Mutations in a minibinder against a Roadblock/LAMTOR2 domain-containing protein

The target is a Roadblock/LAMTOR2 domain-containing protein with this sequence: MTQSTLSDQIPDPSWVLGPIIEIGVRHALILSADGIVVGASGSLGRDESEGMAAMVSALHGAARAAAVVSLEAPEETPISTITVQLDASGTLMVMPAGGANAFIAASFGTDVPMNIVAHTLARQAKNLGEALMSVPTRSHGPAS

The starting minibinder has this sequence: SSTVTVAGKTLTLEEAKGEPGRKLLRELAKKLGIPFDEDADYKKQLNDFAREILKKFKEAEKDKDKEAVELIAEAIADIAILFLAFFSS

Predicted complex (target, then binder):
Amino acid sequence: MTQSTLSDQIPDPSWVLGPIIEIGVRHALILSADGIVVGASGSLGRDESEGMAAMVSALHGAARAAAVVSLEAPEETPISTITVQLDASGTLMVMPAGGANAFIAASFGTDVPMNIVAHTLARQAKNLGEALMSVPTRSHGPAS
Amino acid sequence: SSTVTVAGKTLTLEEAKGEPGRKLLRELAKKLGIPFDEDADYKKQLNDFAREILKKFKEAEKDKDKEAVELIAEAIADIAILFLAFFSS
């Protein structure tokens, strides 16, 4: 059995990213906790998506390390949201999915309300997490 | 008028996307022992840096090197600001 990656488990990421893009974010991204791109909006070239995925993964790691100390949280406590806002210029929002095995990230300007992005990302992260954790149905025949 | 603070320096968004930001990235790369390709454009330098710093951060965590984790986490915060400056315009 080959070791599965998130990109193998989500061969078509458009069902996750589509609803996020529709609300008007500038860029959207699905990445593994290891910083590997699982899917990216067409607004990002390959090199840009790869760099952004690495950066988001690193940012999550750094934020978690800081939160463990400052909040006295257990080391394994998941972060629910990271938000980085550059004044009035733009916002990056990151949410974990699948027990922090994946992350969904979006960058957006002030023309998209913060609460709309937060609700949409949370919904898509939940949907993605449930899809990744679904118990396969094997009633149709033996596995080869 | 929009400004960010990177490595203790306050930069406009234009400065963060230009040579002052690149200079800060070069200084961070030297401090952390991360390769910096002087011939690449700034955006590629930043993307390559992000991949390398993630790798170093994970190694430091695996080794339980708290001093390295703290140092690298500070740098991660700094370059995340440079990244967002590019994506905010």

All structures and binding effects described here are computed predictions, and none has been measured.

The first variant carries binder mutation Leu13Phe, and its predicted affinity is lower than that of the starting design. Leu13, in helix 1, rests against target Ser89. The phenylalanine lies against target Leu86 instead, and binder Arg51 loses its contact with target Ala54, which suggests that the larger ring shifts how the binder sits.

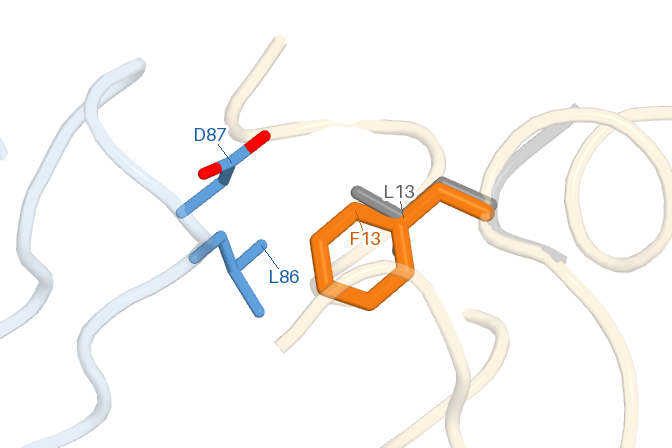
Leu13Phe near target Leu86 and Asp87, with the old binder laid onto the new pose, the old side chain in gray, the new one in orange and target residues in blue. Throughout, dashed lines are the polar contacts of just the one model drawn; a bond that most other predictions lack is treated as absent in the text.

If Phe57Asn were made in the starting design, binding would be expected to suffer severely. Phe57, in binder helix 3, covers target Gly61 and Ala62, small residues that leave room for a flat ring against their helix. With asparagine, no reliable bound arrangement emerges, plausibly because a short polar side chain cannot replace that nonpolar cover.

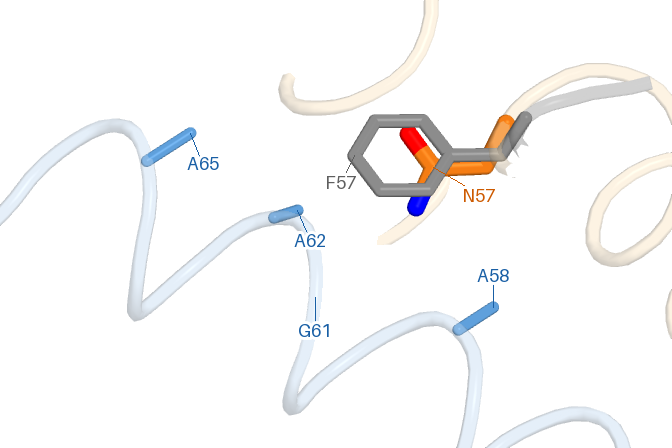
Phe57Asn with target Ala58, Gly61, Ala62 and Ala65.

Leu13Val is predicted to be about neutral for binding relative to the starting design. The shorter side chain only grazes target Ser89, while binder Ala80 gains a contact with target Leu59. These small changes may offset each other. The starting design remains the best so far.

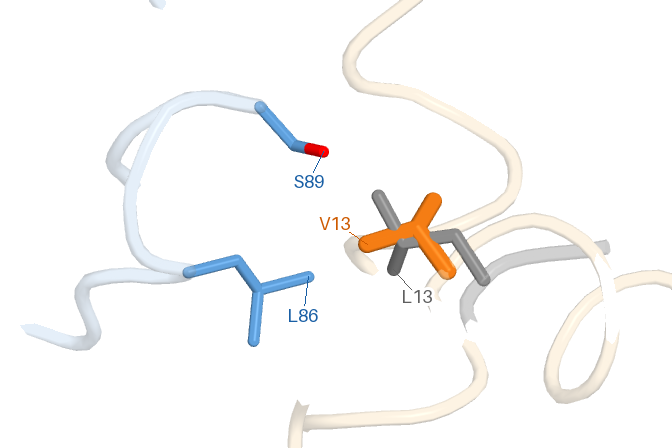
Leu13Val with target Leu86 and Ser89.

Leu54Asn is predicted to improve binding. In binder helix 3, the leucine lies against target Ala54, Ser57 and Ala58. Asparagine stays in contact with both alanines and adds hydrogen bonds to target Ser57 and to the backbone of target Asp34 and Ala58. Binder Lys58 also gains hydrogen bonds to the side chain and backbone of target Ser57, although binder Ile76 loses contact with target Met55. The amide appears to satisfy polar groups that leucine can only cover. The mutation is carried forward.

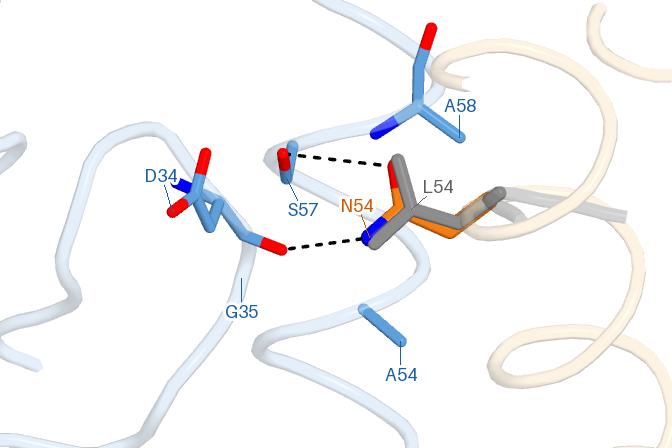
Leu54Asn with target Asp34, Ala54, Ser57 and Ala58.

With Lys44Ser/Asn54Gly/Phe87Lys, predicted affinity falls far below that of the best design so far. Beforehand, binder Lys44 in helix 3 has no stable target contact, Asn54 makes its hydrogen bonds, and Phe87 in helix 4 brushes target His27 and Glu48. The variant cannot be placed on the target with confidence. Glycine removes the amide and tends to destabilize helices, making it a plausible cause, but the effects of the three mutations cannot be separated.

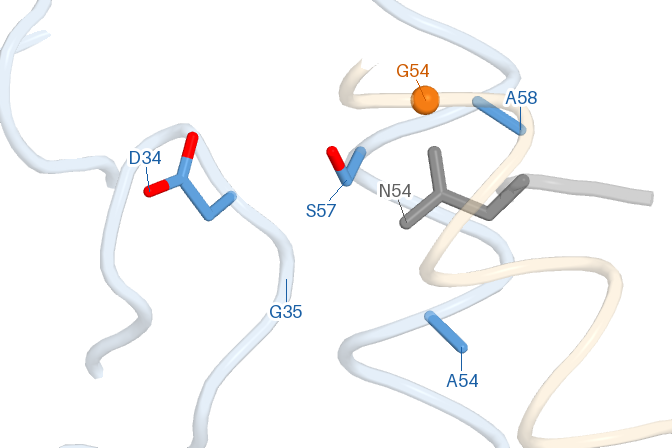
Asn54Gly with target Asp34, Ala54, Ser57 and Ala58.

Introducing Ile79Trp would be expected to weaken binding greatly. Ile79, in binder helix 4, makes only marginal contact with target Met55 in the best design so far, and the tryptophan variant yields no dependable model of the complex. A light contact need not mean spare room, and the indole may be too large to fit here.

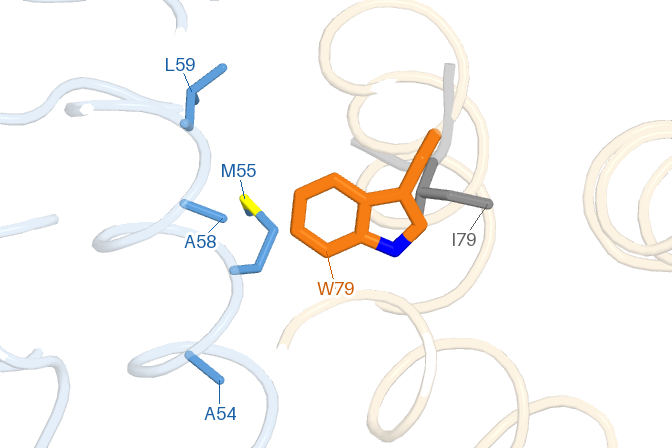
Ile79Trp with target Ala54, Met55, Ala58 and Leu59.

Lys43Leu is predicted to be strongly detrimental compared with the best design so far. Lys43, in binder helix 3, lies along target Glu48 and forms a salt bridge with it, whereas the uncharged leucine hardly reaches that residue. Binder Asn47 also loses its hydrogen bond to target Asp47. A new contact between binder Phe87 and target Leu44 apparently cannot make up for the polar interactions lost at this acidic patch.

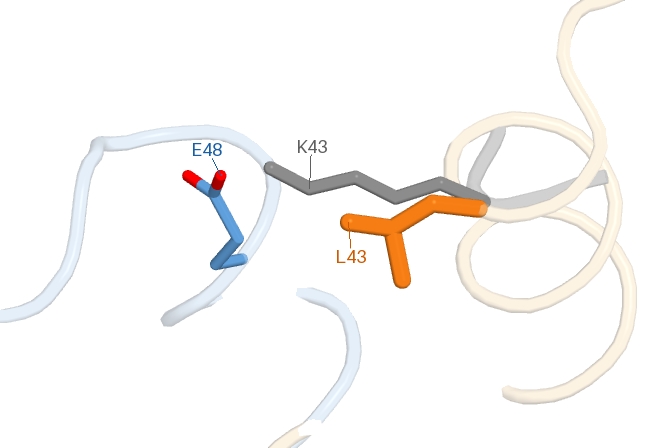
Lys43Leu with target Glu48.

Val69Leu is predicted to impair binding severely. Val69, in binder helix 4, lightly touches target Ala65, and the longer leucine finds no consistent partner on the target. Binder Val4 gains contact with target Leu86, but binder Asn54 loses its hydrogen bond to target Ser57. That loss may contribute, though the contacts do not explain so large an effect.

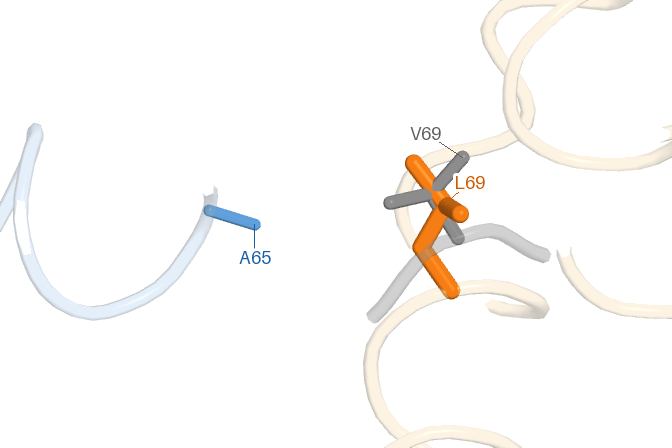
Val69Leu with target Ala65.

For Leu13Tyr/Lys43Ile/Ala80Leu, computed affinity drops sharply. In the best design so far, binder Leu13 grazes target Ser89, binder Lys43 pairs with target Glu48, and binder Ala80 in helix 4 sits against target Met55. The variant has no trustworthy bound structure. Lost charge at position 43 and added bulk at positions 13 and 80 could each contribute, and none can be singled out.

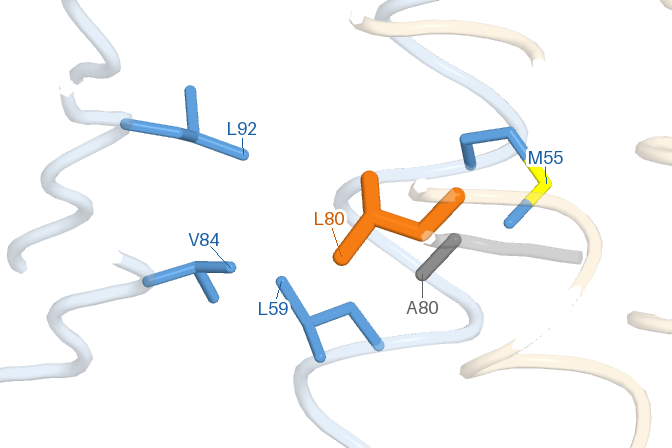
Ala80Leu with target Met55, Leu59, Val84 and Leu92.

If Ala80Val were made alone, binding would be expected to weaken. Valine keeps the contact with target Met55 and also reaches target Leu59 and Val84. However, target Asp47 loses its hydrogen bond with binder Asn47 and its salt bridge with binder Arg51, and is no longer close to the like-charged binder Asp48. Extra bulk on helix 4 may lever helix 3 away from the target, costing more than the added packing returns. The design with only Leu54Asn remains the best so far.

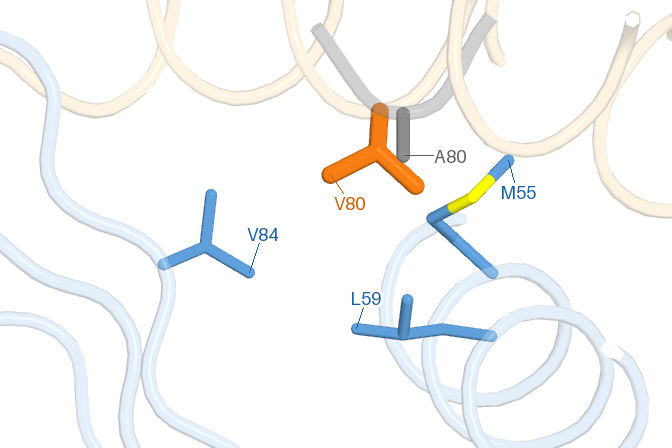
Ala80Val with target Met55, Leu59 and Val84.

Ala85Val/Phe87Val/Ser88Ala is predicted to benefit binding relative to the best design so far. All three positions lie at the end of binder helix 4. Val85 settles against target Leu86, which alanine scarcely reaches. Binder Val87 trades the ring's faint contacts with target His27 and Glu48 for a backbone hydrogen bond to His27, and binder Ala88 keeps the backbone hydrogen bond that serine makes to target Arg26. The helix end seems to fit more closely, but the gain can be credited only to the set. All three mutations are carried forward.

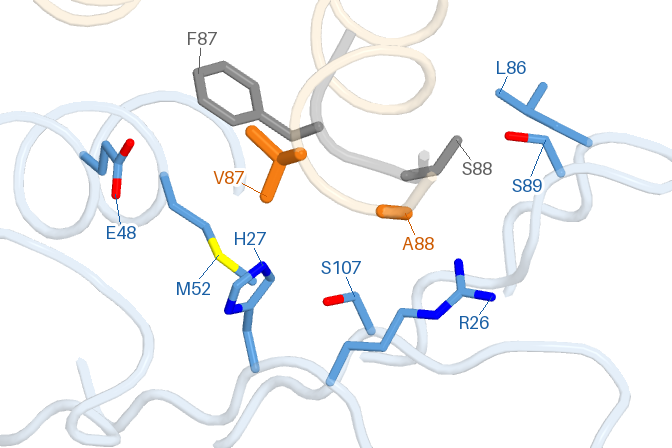
Ser88Ala and Phe87Val with target residues including Arg26, His27, Glu48 and Leu86.

Leu84Ile is expected to strengthen binding further. At this position in binder helix 4, both isomers contact the hydrophobic patch formed by target strand residues Val84, Leu86 and Leu92. The visible difference lies elsewhere, in firmer contact between binder Ile79 and target Met55. Branching closer to the backbone may let the helix seat more snugly. Ile84 joins the best design so far.

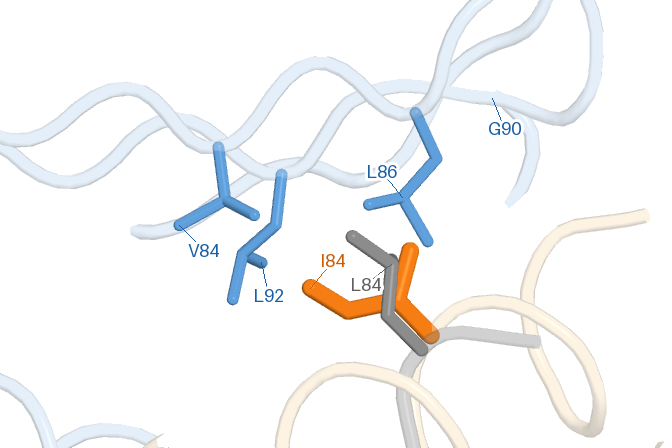
Leu84Ile with target Val84, Leu86, Gly90 and Leu92.

With the reversion Asn54Leu, modelled affinity worsens. Leucine still lies against target Ala54, Ser57 and Ala58, but the amide's hydrogen bonds disappear, as do those from binder Lys58 to target Ser57. Binder Val4 also loses contact with target Leu86. The exchange favors asparagine in both directions, supporting the inference that this site rewards hydrogen bonding, and Asn54 is retained.

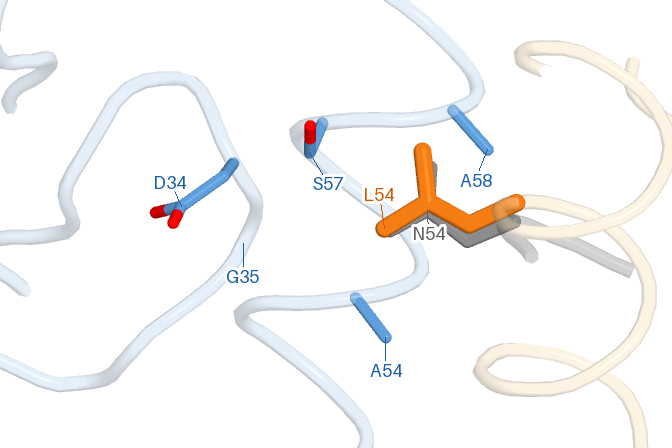
Asn54Leu with target Asp34, Ala54, Ser57 and Ala58.

Making Ile84Tyr would be expected to reduce binding by a large margin. Tyrosine keeps contact with target Leu86 and Leu92 but not with target Val84. Binder Val4 and Leu13 part from target Leu86 and Ser89, respectively, and binder Asn47 loses its hydrogen bond to target Asp47. A patch that accepts leucine and isoleucine seems unable to take a long, hydroxyl-bearing ring without displacing the binder.

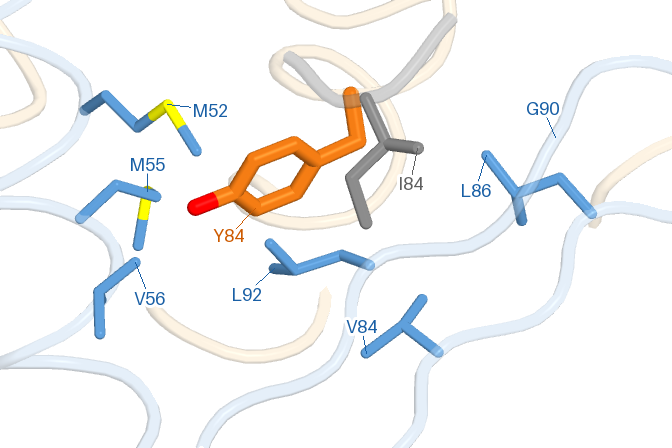
Ile84Tyr with target residues including Met55, Val84, Leu86 and Leu92.

Leu13Ala/Asn54Leu/Phe83Val is predicted to be highly detrimental relative to the best design so far. Binder Ala13 keeps only a trace of the contact with target Ser89, and binder Leu54 again lacks the amide's hydrogen bonds. Phe83, in binder helix 4, spans target Gly51, Met52 and Met55, whereas valine reaches only Met55. Target Asp47 separates from binder Asn47, Asp48 and Arg51, with the arginine pairing with target Glu50 instead, and binder Val87 comes to rest against target His27. Asn54Leu is unfavorable alone, and the smaller side chains at positions 13 and 83 may deepen the loss, though their shares are unknown.

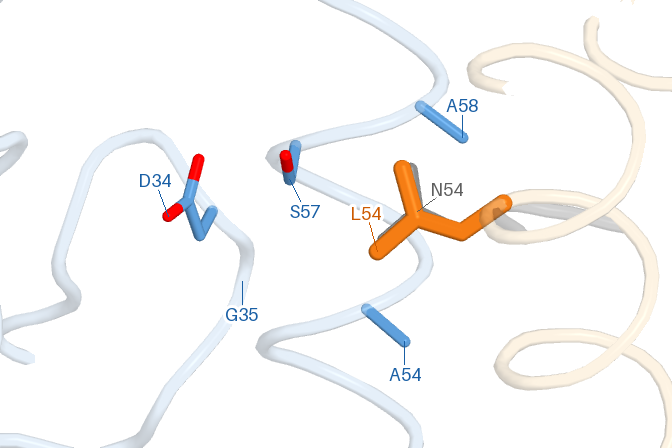
Asn54Leu with target Asp34, Gly35, Ala54, Ser57 and Ala58.

Ala50Tyr is predicted to impair binding greatly. The methyl group of Ala50, in binder helix 3, lies directly against target Met55, and the tyrosine variant adopts no convincing position on the target. The helices presumably approach too closely here to admit an aromatic ring, and Ala50 stays.

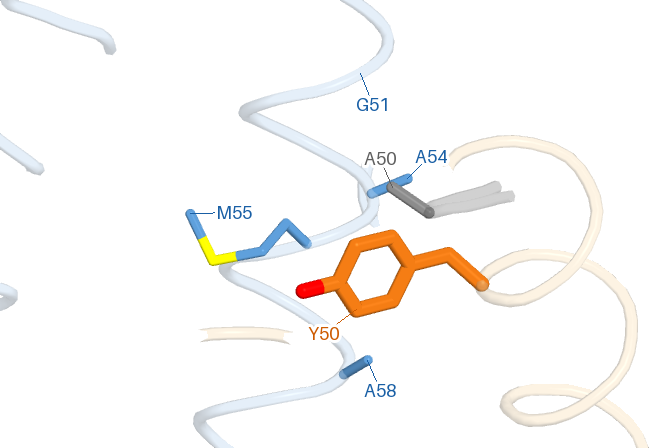
Ala50Tyr with target Gly51, Ala54, Met55 and Ala58.

The best design overall carries Leu54Asn/Leu84Ile/Ala85Val/Phe87Val/Ser88Ala. It has a confidently modelled interface and is predicted to bind far better than the starting design. Its sequence is: SSTVTVAGKTLTLEEAKGEPGRKLLRELAKKLGIPFDEDADYKKQLNDFAREINKKFKEAEKDKDKEAVELIAEAIADIAILFIVFVAS

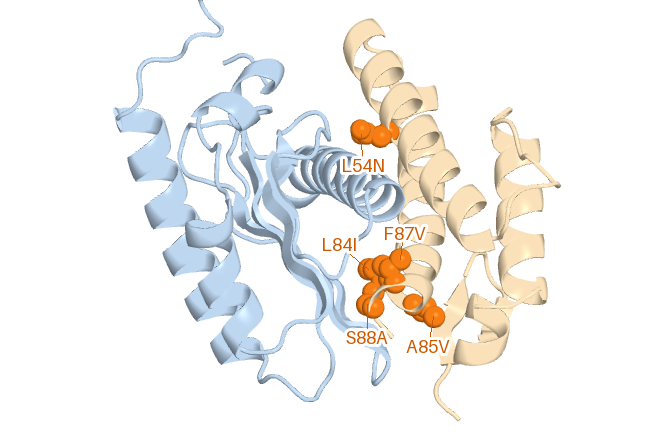
The final complex, with the target in pale blue, the binder in pale orange and side chains that differ from the start as orange spheres.

The predictions favor a binder whose helices 3 and 4 fit closely over the target's helical surface from Gly51 to Ala62. On the binder, this means aromatic rings at position 57, over target Gly61 and Ala62, and at position 83, over target Gly51, Met52 and Met55, although position 83 is varied only in combination. Around target Met55, alanine is preferred at binder positions 50 and 80 and isoleucine at 79. Binder position 84 favors a branched aliphatic side chain for the target's hydrophobic strand patch, with isoleucine the best of those tried. Binder Val85, Val87 and Ala88 are favored as a group, with backbone hydrogen bonds tying the helix end to target Arg26 and His27.

Among polar contacts, the predictions favor asparagine at binder position 54, bonding to target Ser57 and nearby backbone with support from binder Lys58. They also favor keeping binder Asn47 and Arg51 engaged with target Asp47. Lysine is preferred to leucine at binder position 43, although its salt bridge to target Glu48 is not among the final model's contacts. Binder position 13 accepts leucine or valine, and position 69 prefers valine to leucine for unclear reasons. The predictions argue against added bulk at binder positions 50, 79 and 80, aromatic rings at 13 and 84, a small polar residue at 57, and nonpolar replacements at 43 and 54.